The binder, a nanobody, covers a surface made mostly of loops, with a few helical residues, on a protein-tyrosine phosphatase from Burkholderiaceae (the sequence may be one domain of it). This surface mixes nonpolar side chains with acidic and basic ones.

Target sequence: MNTILVICTANVCRSPMAEALFKQALPSLRVLSAGIDAVPGMRADPRVVALLESEGLYVGEHRSQQLFSWMIEAAYPVLVMSERQKRVVEHRHPAARGRVFRLLEECDISDPYKKGAEAYRVTHSNICEGVERWSWHLSRLEAEAKSGVCA

Starting nanobody: QVQLQESGGGLVQAGGSLRLSCTASGRSFSIYKAGWFRQAPGKEREFVATVFDDGVSTDYADSVKGRFTISRDNAKNTVYLQMNSLKPEDTAVYYCAANVYYEDDLDEPKLYWGQGTQVTVSS

Numbering runs sequentially along each chain, without an antibody scheme, and CDR1, CDR2 and CDR3 are the nanobody's binding loops. Every structure and outcome here is computed rather than measured, with each design judged at its predicted interface. Each variant makes one edit to the template, the best design so far, and is compared with it.

## Variant 1: Asp59Tyr

Q: Which way does predicted affinity move with Asp59Tyr, in CDR2?

A: Downward, so the starting design remains the template. Asp59 lies against the target's Arg43 and forms a salt bridge with it. Tyrosine keeps the contact but has no charge to pair with arginine, which probably accounts for the drop. The binder's Phe52 also loses touch with target Ala44.

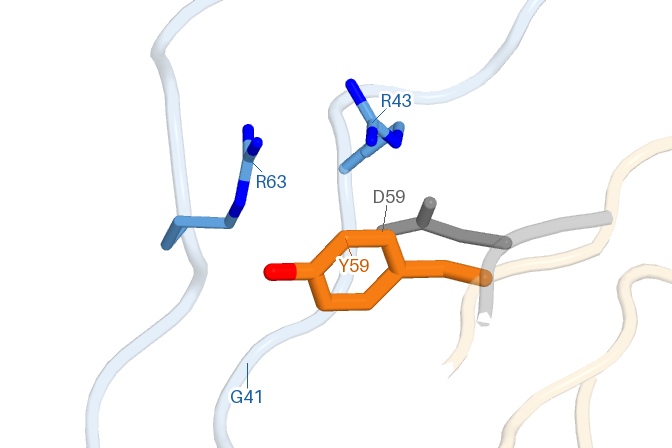
Asp59Tyr near target Gly41, Arg43 and Arg63, with the old side chain gray, the new one orange and target residues blue. In every panel, a dashed line is a polar contact in that particular model; a bond that most other predictions lack is treated as absent in the text.

## Variant 2: Asp54Tyr

Q: How does modelled binding shift, if at all, with Asp54Tyr, in CDR2?

A: It shifts sharply downward. Asp54 only grazes target Pro46, whereas tyrosine rests against target Arg47 and hydrogen-bonds to it. These added contacts do not explain the loss, though removing a negative charge near an arginine may contribute.

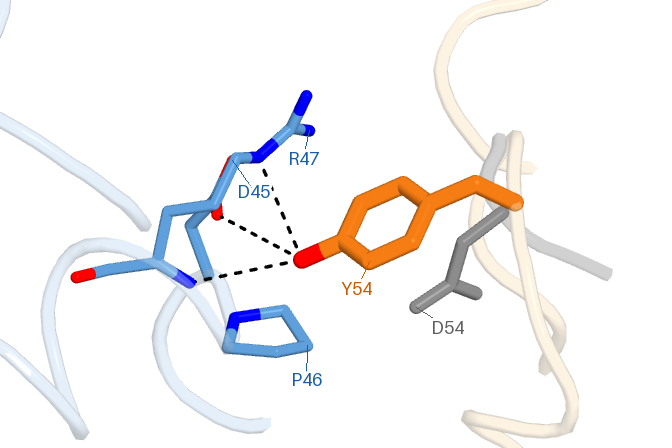
Asp54Tyr beside target Asp45, Pro46 and Arg47.

## Variant 3: Pro109Lys

Q: Is Pro109Lys, in CDR3, expected to enhance or reduce affinity?

A: It is expected to reduce it greatly. Pro109 sits against target Thr9. With lysine, the binder's placement is too uncertain to describe new contacts. Proline restricts the backbone, so a flexible, charged replacement may unsettle the loop.

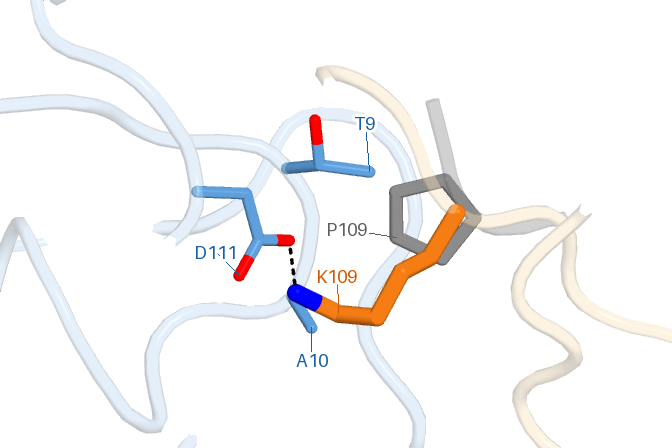
Pro109Lys near target Thr9, Ala10 and Asp111.

## Variant 4: Tyr101Leu

Q: Does Tyr101Leu, in CDR3, improve predicted binding?

A: No, it is predicted to bind far worse. Tyr101 contacts target Asp111 and Tyr113 and hydrogen-bonds to Asp111. The leucine variant yields no reliable binding geometry. Leucine lacks both the ring and the hydroxyl, so this edit alone cannot tell us which matters.

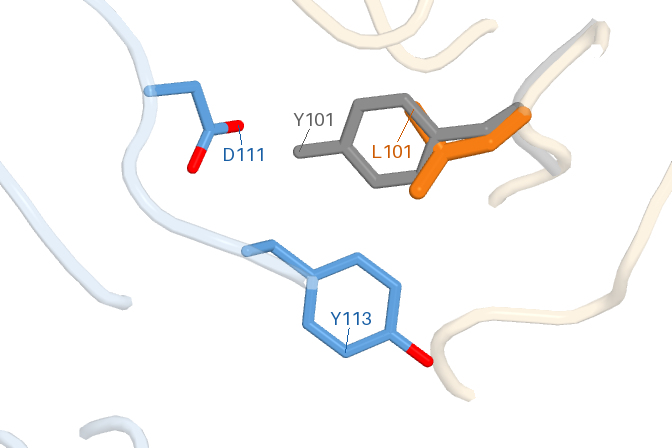
Tyr101Leu with target Asp111 and Tyr113.

## Variant 5: Tyr101Phe

Q: Where does computed affinity go with Tyr101Phe, at the same position?

A: Downward, though less steeply than with leucine. The ring still meets target Asp111 and Tyr113, but the hydrogen bond to Asp111 is gone, as is the one from binder Ser30 to target Lys114. Together, the two substitutions suggest that ring and hydroxyl both contribute. The template keeps Tyr101.

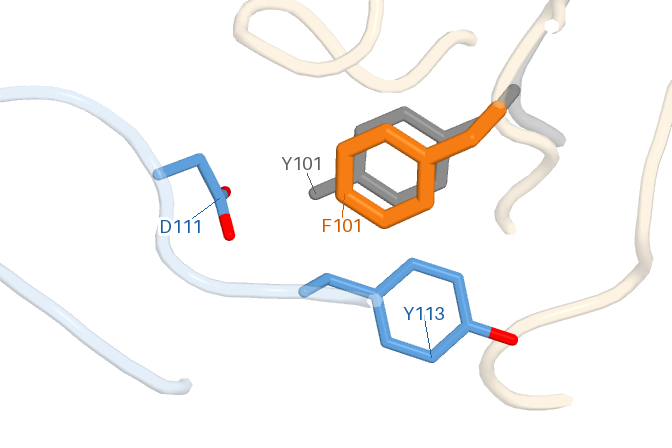
Tyr101Phe with target Asp111 and Tyr113.

## Variant 6: Ser30Tyr

Q: Does predicted binding shift with Ser30Tyr, in CDR1?

A: Not appreciably, and the template is unchanged. Serine hydrogen-bonds to target Lys114, while tyrosine leans against that lysine instead. The two interactions may be of similar value, or neither may matter much.

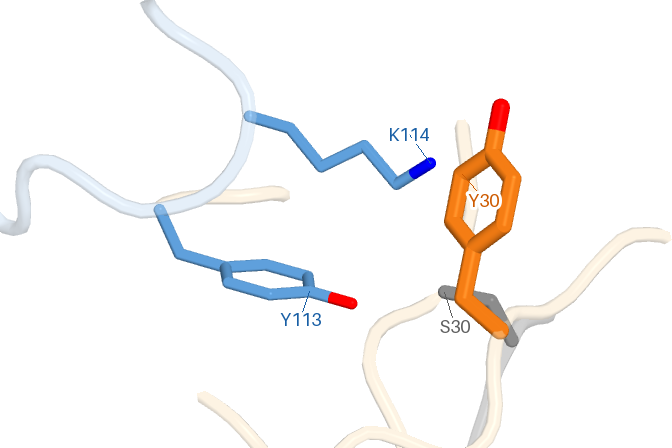
Ser30Tyr near target Tyr113 and Lys114.

## Variant 7: Asn99Tyr

Q: Should we expect Asn99Tyr, in CDR3, to raise or lower affinity?

A: It is expected to raise it, and this variant becomes the template. Asn99 touches target Val39 and hydrogen-bonds to the backbone of target Asp37. Tyrosine keeps both interactions, reaches target Ala10 and adds a hydrogen bond to the Val39 backbone. A ring with a polar tip plausibly suits this mix of small nonpolar side chains and accessible backbone.

Other contacts rearrange. Binder Lys33 leaves target Val12 and moves its hydrogen bond from the backbone of target Ala10 to that of Arg43. Binder Phe47 meets target Met42, and binder Ser30 loses its bond to target Lys114.

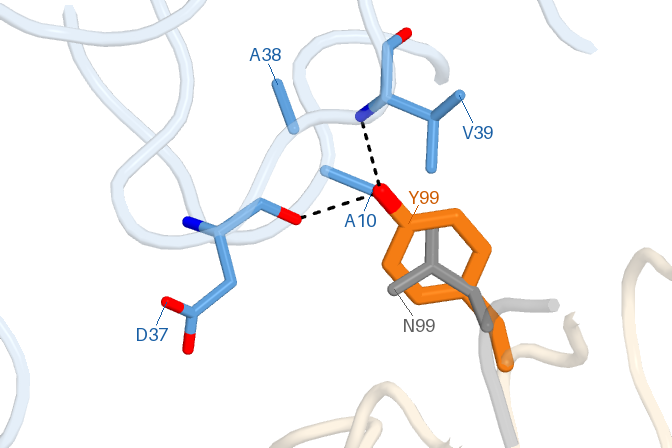
Asn99Tyr among target Ala10, Asp37, Ala38 and Val39.

## Variant 8: Tyr99Leu

Q: Does Tyr99Leu make the modelled binding any stronger?

A: No, it becomes much weaker, so Tyr99 stays. Leucine retains only the contact with target Ala10, giving up the contact with Val39 and the backbone hydrogen bonds to Asp37 and Val39. Binder Glu108 also loses a hydrogen bond to target Gln85. Nonpolar bulk alone seems insufficient here, since both asparagine and tyrosine can bond to the target's backbone.

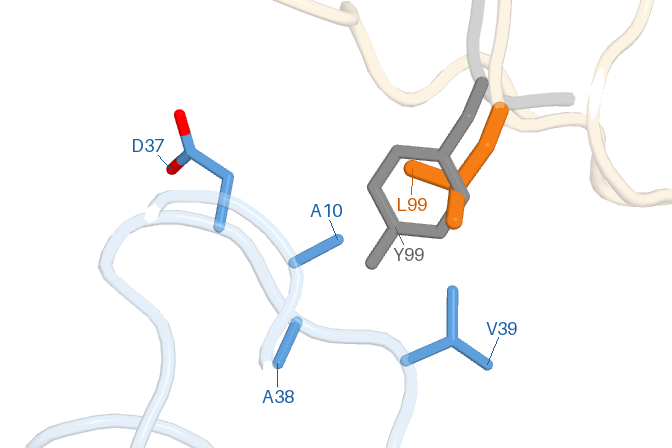
Tyr99Leu among target Ala10, Asp37, Ala38 and Val39.

## Variant 9: Asp59Ile

Q: In which direction does Asp59Ile, in CDR2, take predicted affinity?

A: Steeply downward. In this template, Asp59 touches target Arg43 without a clear salt bridge. Isoleucine touches both Arg43 and Arg63 of the target, while binder Phe47 loses contact with target Met42. As with tyrosine earlier, the likely problem is replacing an acid with an uncharged group in positively charged surroundings.

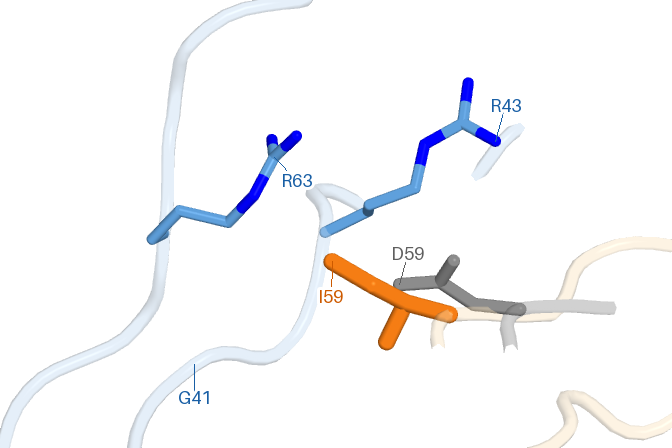
Asp59Ile near target Gly41, Arg43 and Arg63.

## Variant 10: Phe29Ile

Q: What shift, if any, does Phe29Ile, in CDR1, bring to computed binding?

A: An upward one, and the edit joins the template. Neither side chain makes lasting contact with the target. The gains appear in CDR3, where Glu103 forms a salt bridge with target Lys114 and Leu106 settles against target Tyr113. The effect is presumably indirect, perhaps through how the loops sit, but the contacts do not reveal the route.

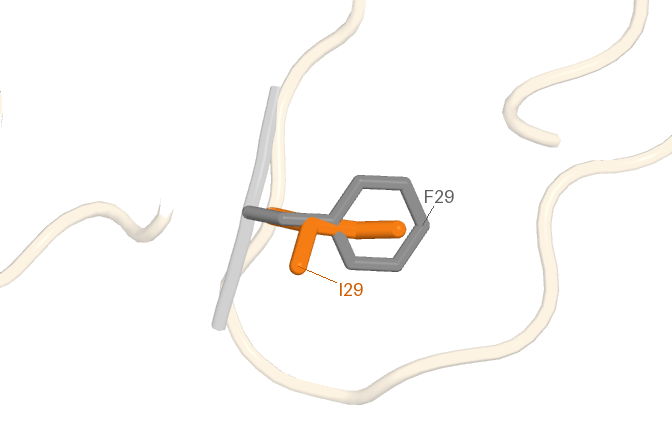
Phe29Ile, with no target residue close enough to be drawn.

## Variant 11: Leu111Met

Q: Is Leu111Met, in CDR3, predicted to be affinity-enhancing or affinity-reducing?

A: It is predicted to be strongly reducing. Both side chains lie against target Asp37 and Val39, so the contacts leave the result unexplained. Branched leucine may fit the space better than the more flexible methionine.

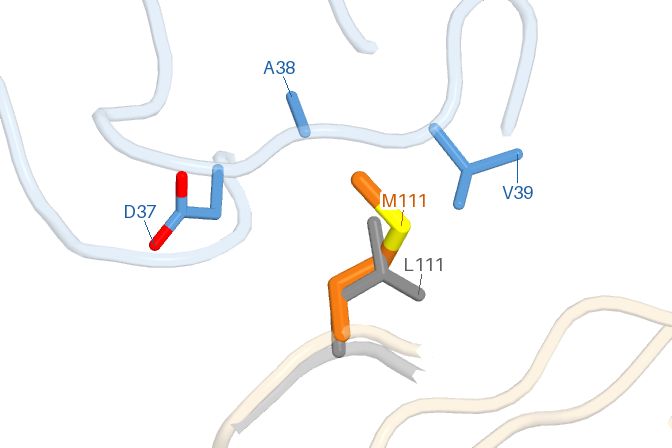
Leu111Met beside target Asp37, Ala38 and Val39.

## Variant 12: Phe52Trp

Q: Is the nanobody expected to bind better with Phe52Trp, in CDR2?

A: No, predicted binding stays about the same, and the template keeps Phe52. Both rings cover target Ala44, Asp45 and Pro46. Tryptophan also reaches target Val12, but binder Ser57 loses contact with Pro46, so gain and loss may cancel.

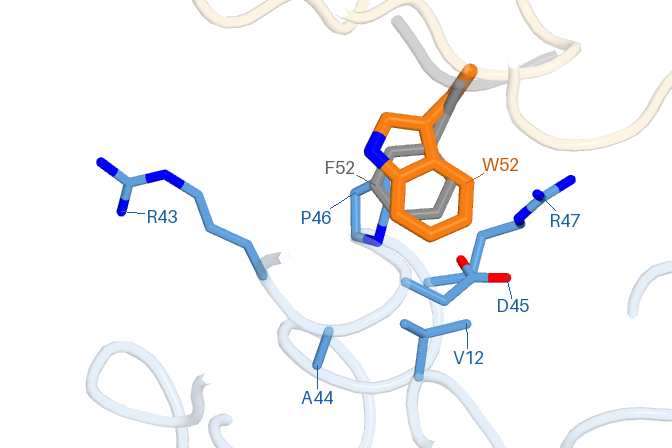
Phe52Trp with target Val12 and the stretch from Arg43 to Arg47.

## Variant 13: Lys33Leu

Q: Which way does modelled affinity move with Lys33Leu, in CDR1?

A: Upward, making this the new template. Lys33 contacts target Met42 and hydrogen-bonds to the backbone of target Arg43. Leucine keeps only the Met42 contact. A plausible reading is that holding a charge beside nonpolar methionine costs more than the hydrogen bond repays, and leucine avoids that cost.

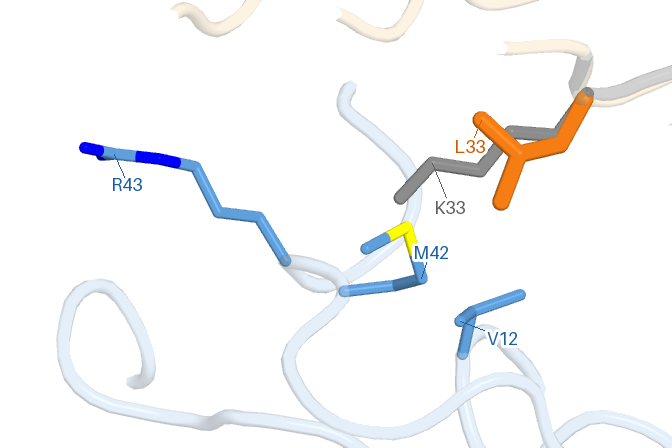
Lys33Leu near target Val12, Met42 and Arg43.

## Variant 14: Leu106Met

Q: How is binding predicted to shift with Leu106Met, in CDR3?

A: It holds roughly steady, so Leu106 stays. Leucine rests against target Tyr113, and methionine touches both Tyr113 and Lys114. Either nonpolar side chain appears adequate, with no evident reward for the longer reach.

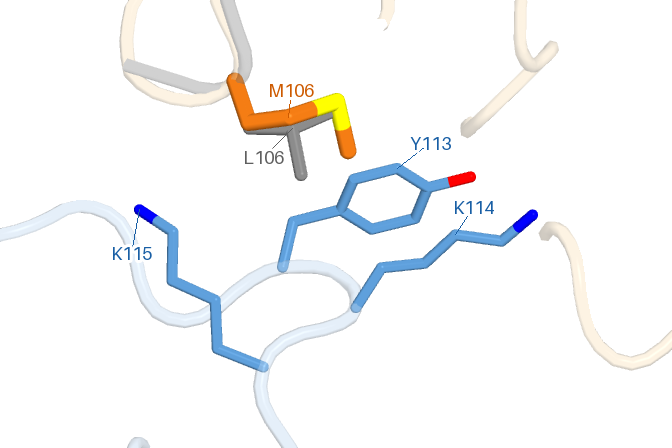
Leu106Met near target Tyr113, Lys114 and Lys115.

## Variant 15: Leu33Tyr

Q: Is Leu33Tyr, in CDR1, expected to strengthen or weaken binding?

A: It is expected to weaken it, and the template keeps Leu33. Leucine touches only target Met42, while tyrosine also reaches Val12 and Val39, and binder Phe52 gains contact with Val12 and Met42. However, the binder's framework residues Phe37 and Phe47 both lose Met42, and its Tyr99 loses the hydrogen bond to the Val39 backbone. The larger ring seems to make its contacts at its neighbours' expense.

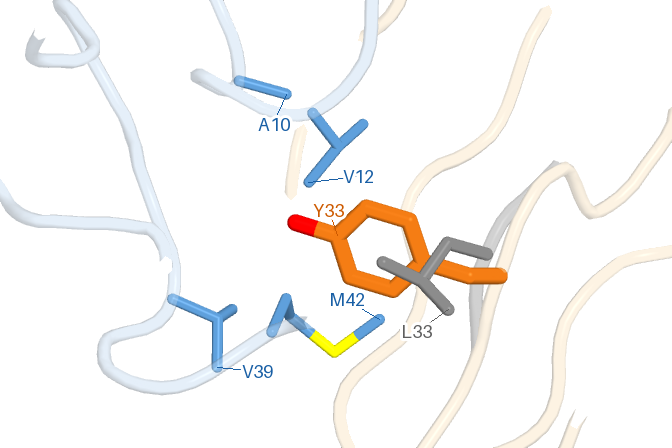
Leu33Tyr among target Ala10, Val12, Val39 and Met42.

## Variant 16: Thr50Ala

Q: Does Thr50Ala, in CDR2, give better computed binding?

A: No, it is about the same, and Thr50 stays. Threonine sits against target Met42, which the shorter alanine hardly reaches. That contact apparently adds little, perhaps because other binder residues also surround the methionine.

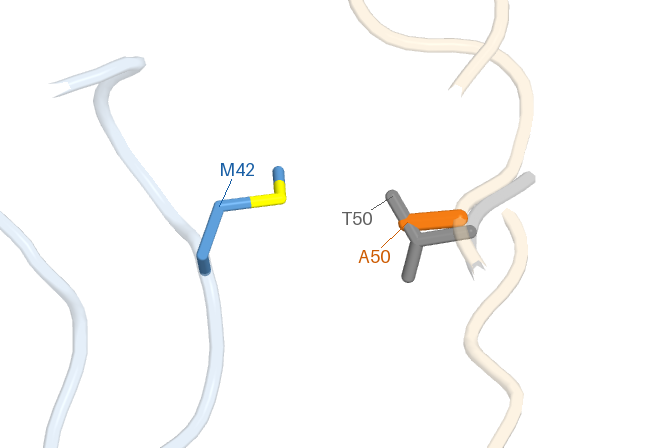
Thr50Ala beside target Met42.

## The final design and what the target favors

The best design carries Asn99Tyr, Phe29Ile and Lys33Leu. It is predicted to bind far better than the starting nanobody, and its interface is modelled with confidence.

Final sequence: QVQLQESGGGLVQAGGSLRLSCTASGRSISIYLAGWFRQAPGKEREFVATVFDDGVSTDYADSVKGRFTISRDNAKNTVYLQMNSLKPEDTAVYYCAAYVYYEDDLDEPKLYWGQGTQVTVSS

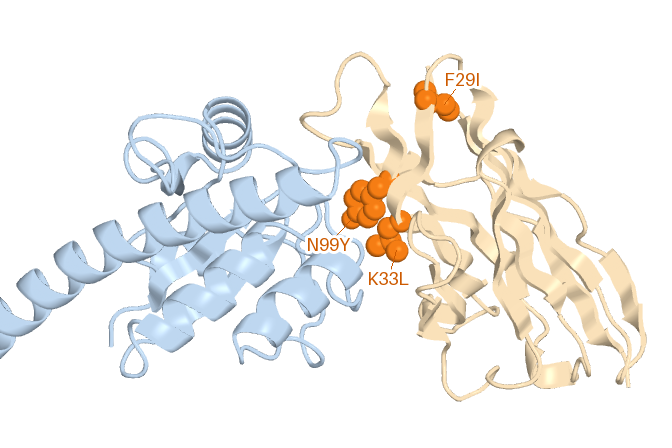
The whole final complex, with the target pale blue, the binder pale orange and the side chains that differ from the start shown as orange spheres.

The predictions favor well-fitted nonpolar side chains around the target's Val39 and Met42. The binder supplies Leu33, Phe37, Phe47, Leu111 and Trp113 here, although the framework residues among them were never varied. Position 33 does better with leucine than with charged lysine or bulky tyrosine, and position 111 prefers leucine to methionine.

They also favor tyrosine at binder positions 99 and 101, where it combines close contact with hydrogen bonding. Tyr99 engages the backbone of target Asp37 and Val39, while Tyr101 bonds to target Asp111 and lies against Tyr113. Pro109 is worth keeping against target Thr9, and Ile29 appears to help from outside the interface.

Near the target's arginines, the predictions favor keeping the binder's Asp54 and Asp59. The final model also pairs binder Asp53, Glu103, Asp105, Asp107 and Glu108 with target Arg47, Lys114, Arg84, Lys115 and Arg14, respectively, though none of these acids was tested. Binder positions 30, 50, 52 and 106 tolerate the substitutions tried.

The changes to avoid are replacing Asp54 or Asp59 with bulky uncharged residues, stripping the ring or hydroxyl from Tyr99 or Tyr101, putting lysine at 109, and crowding position 33. On this surface, touching more of the target does not by itself improve predicted binding.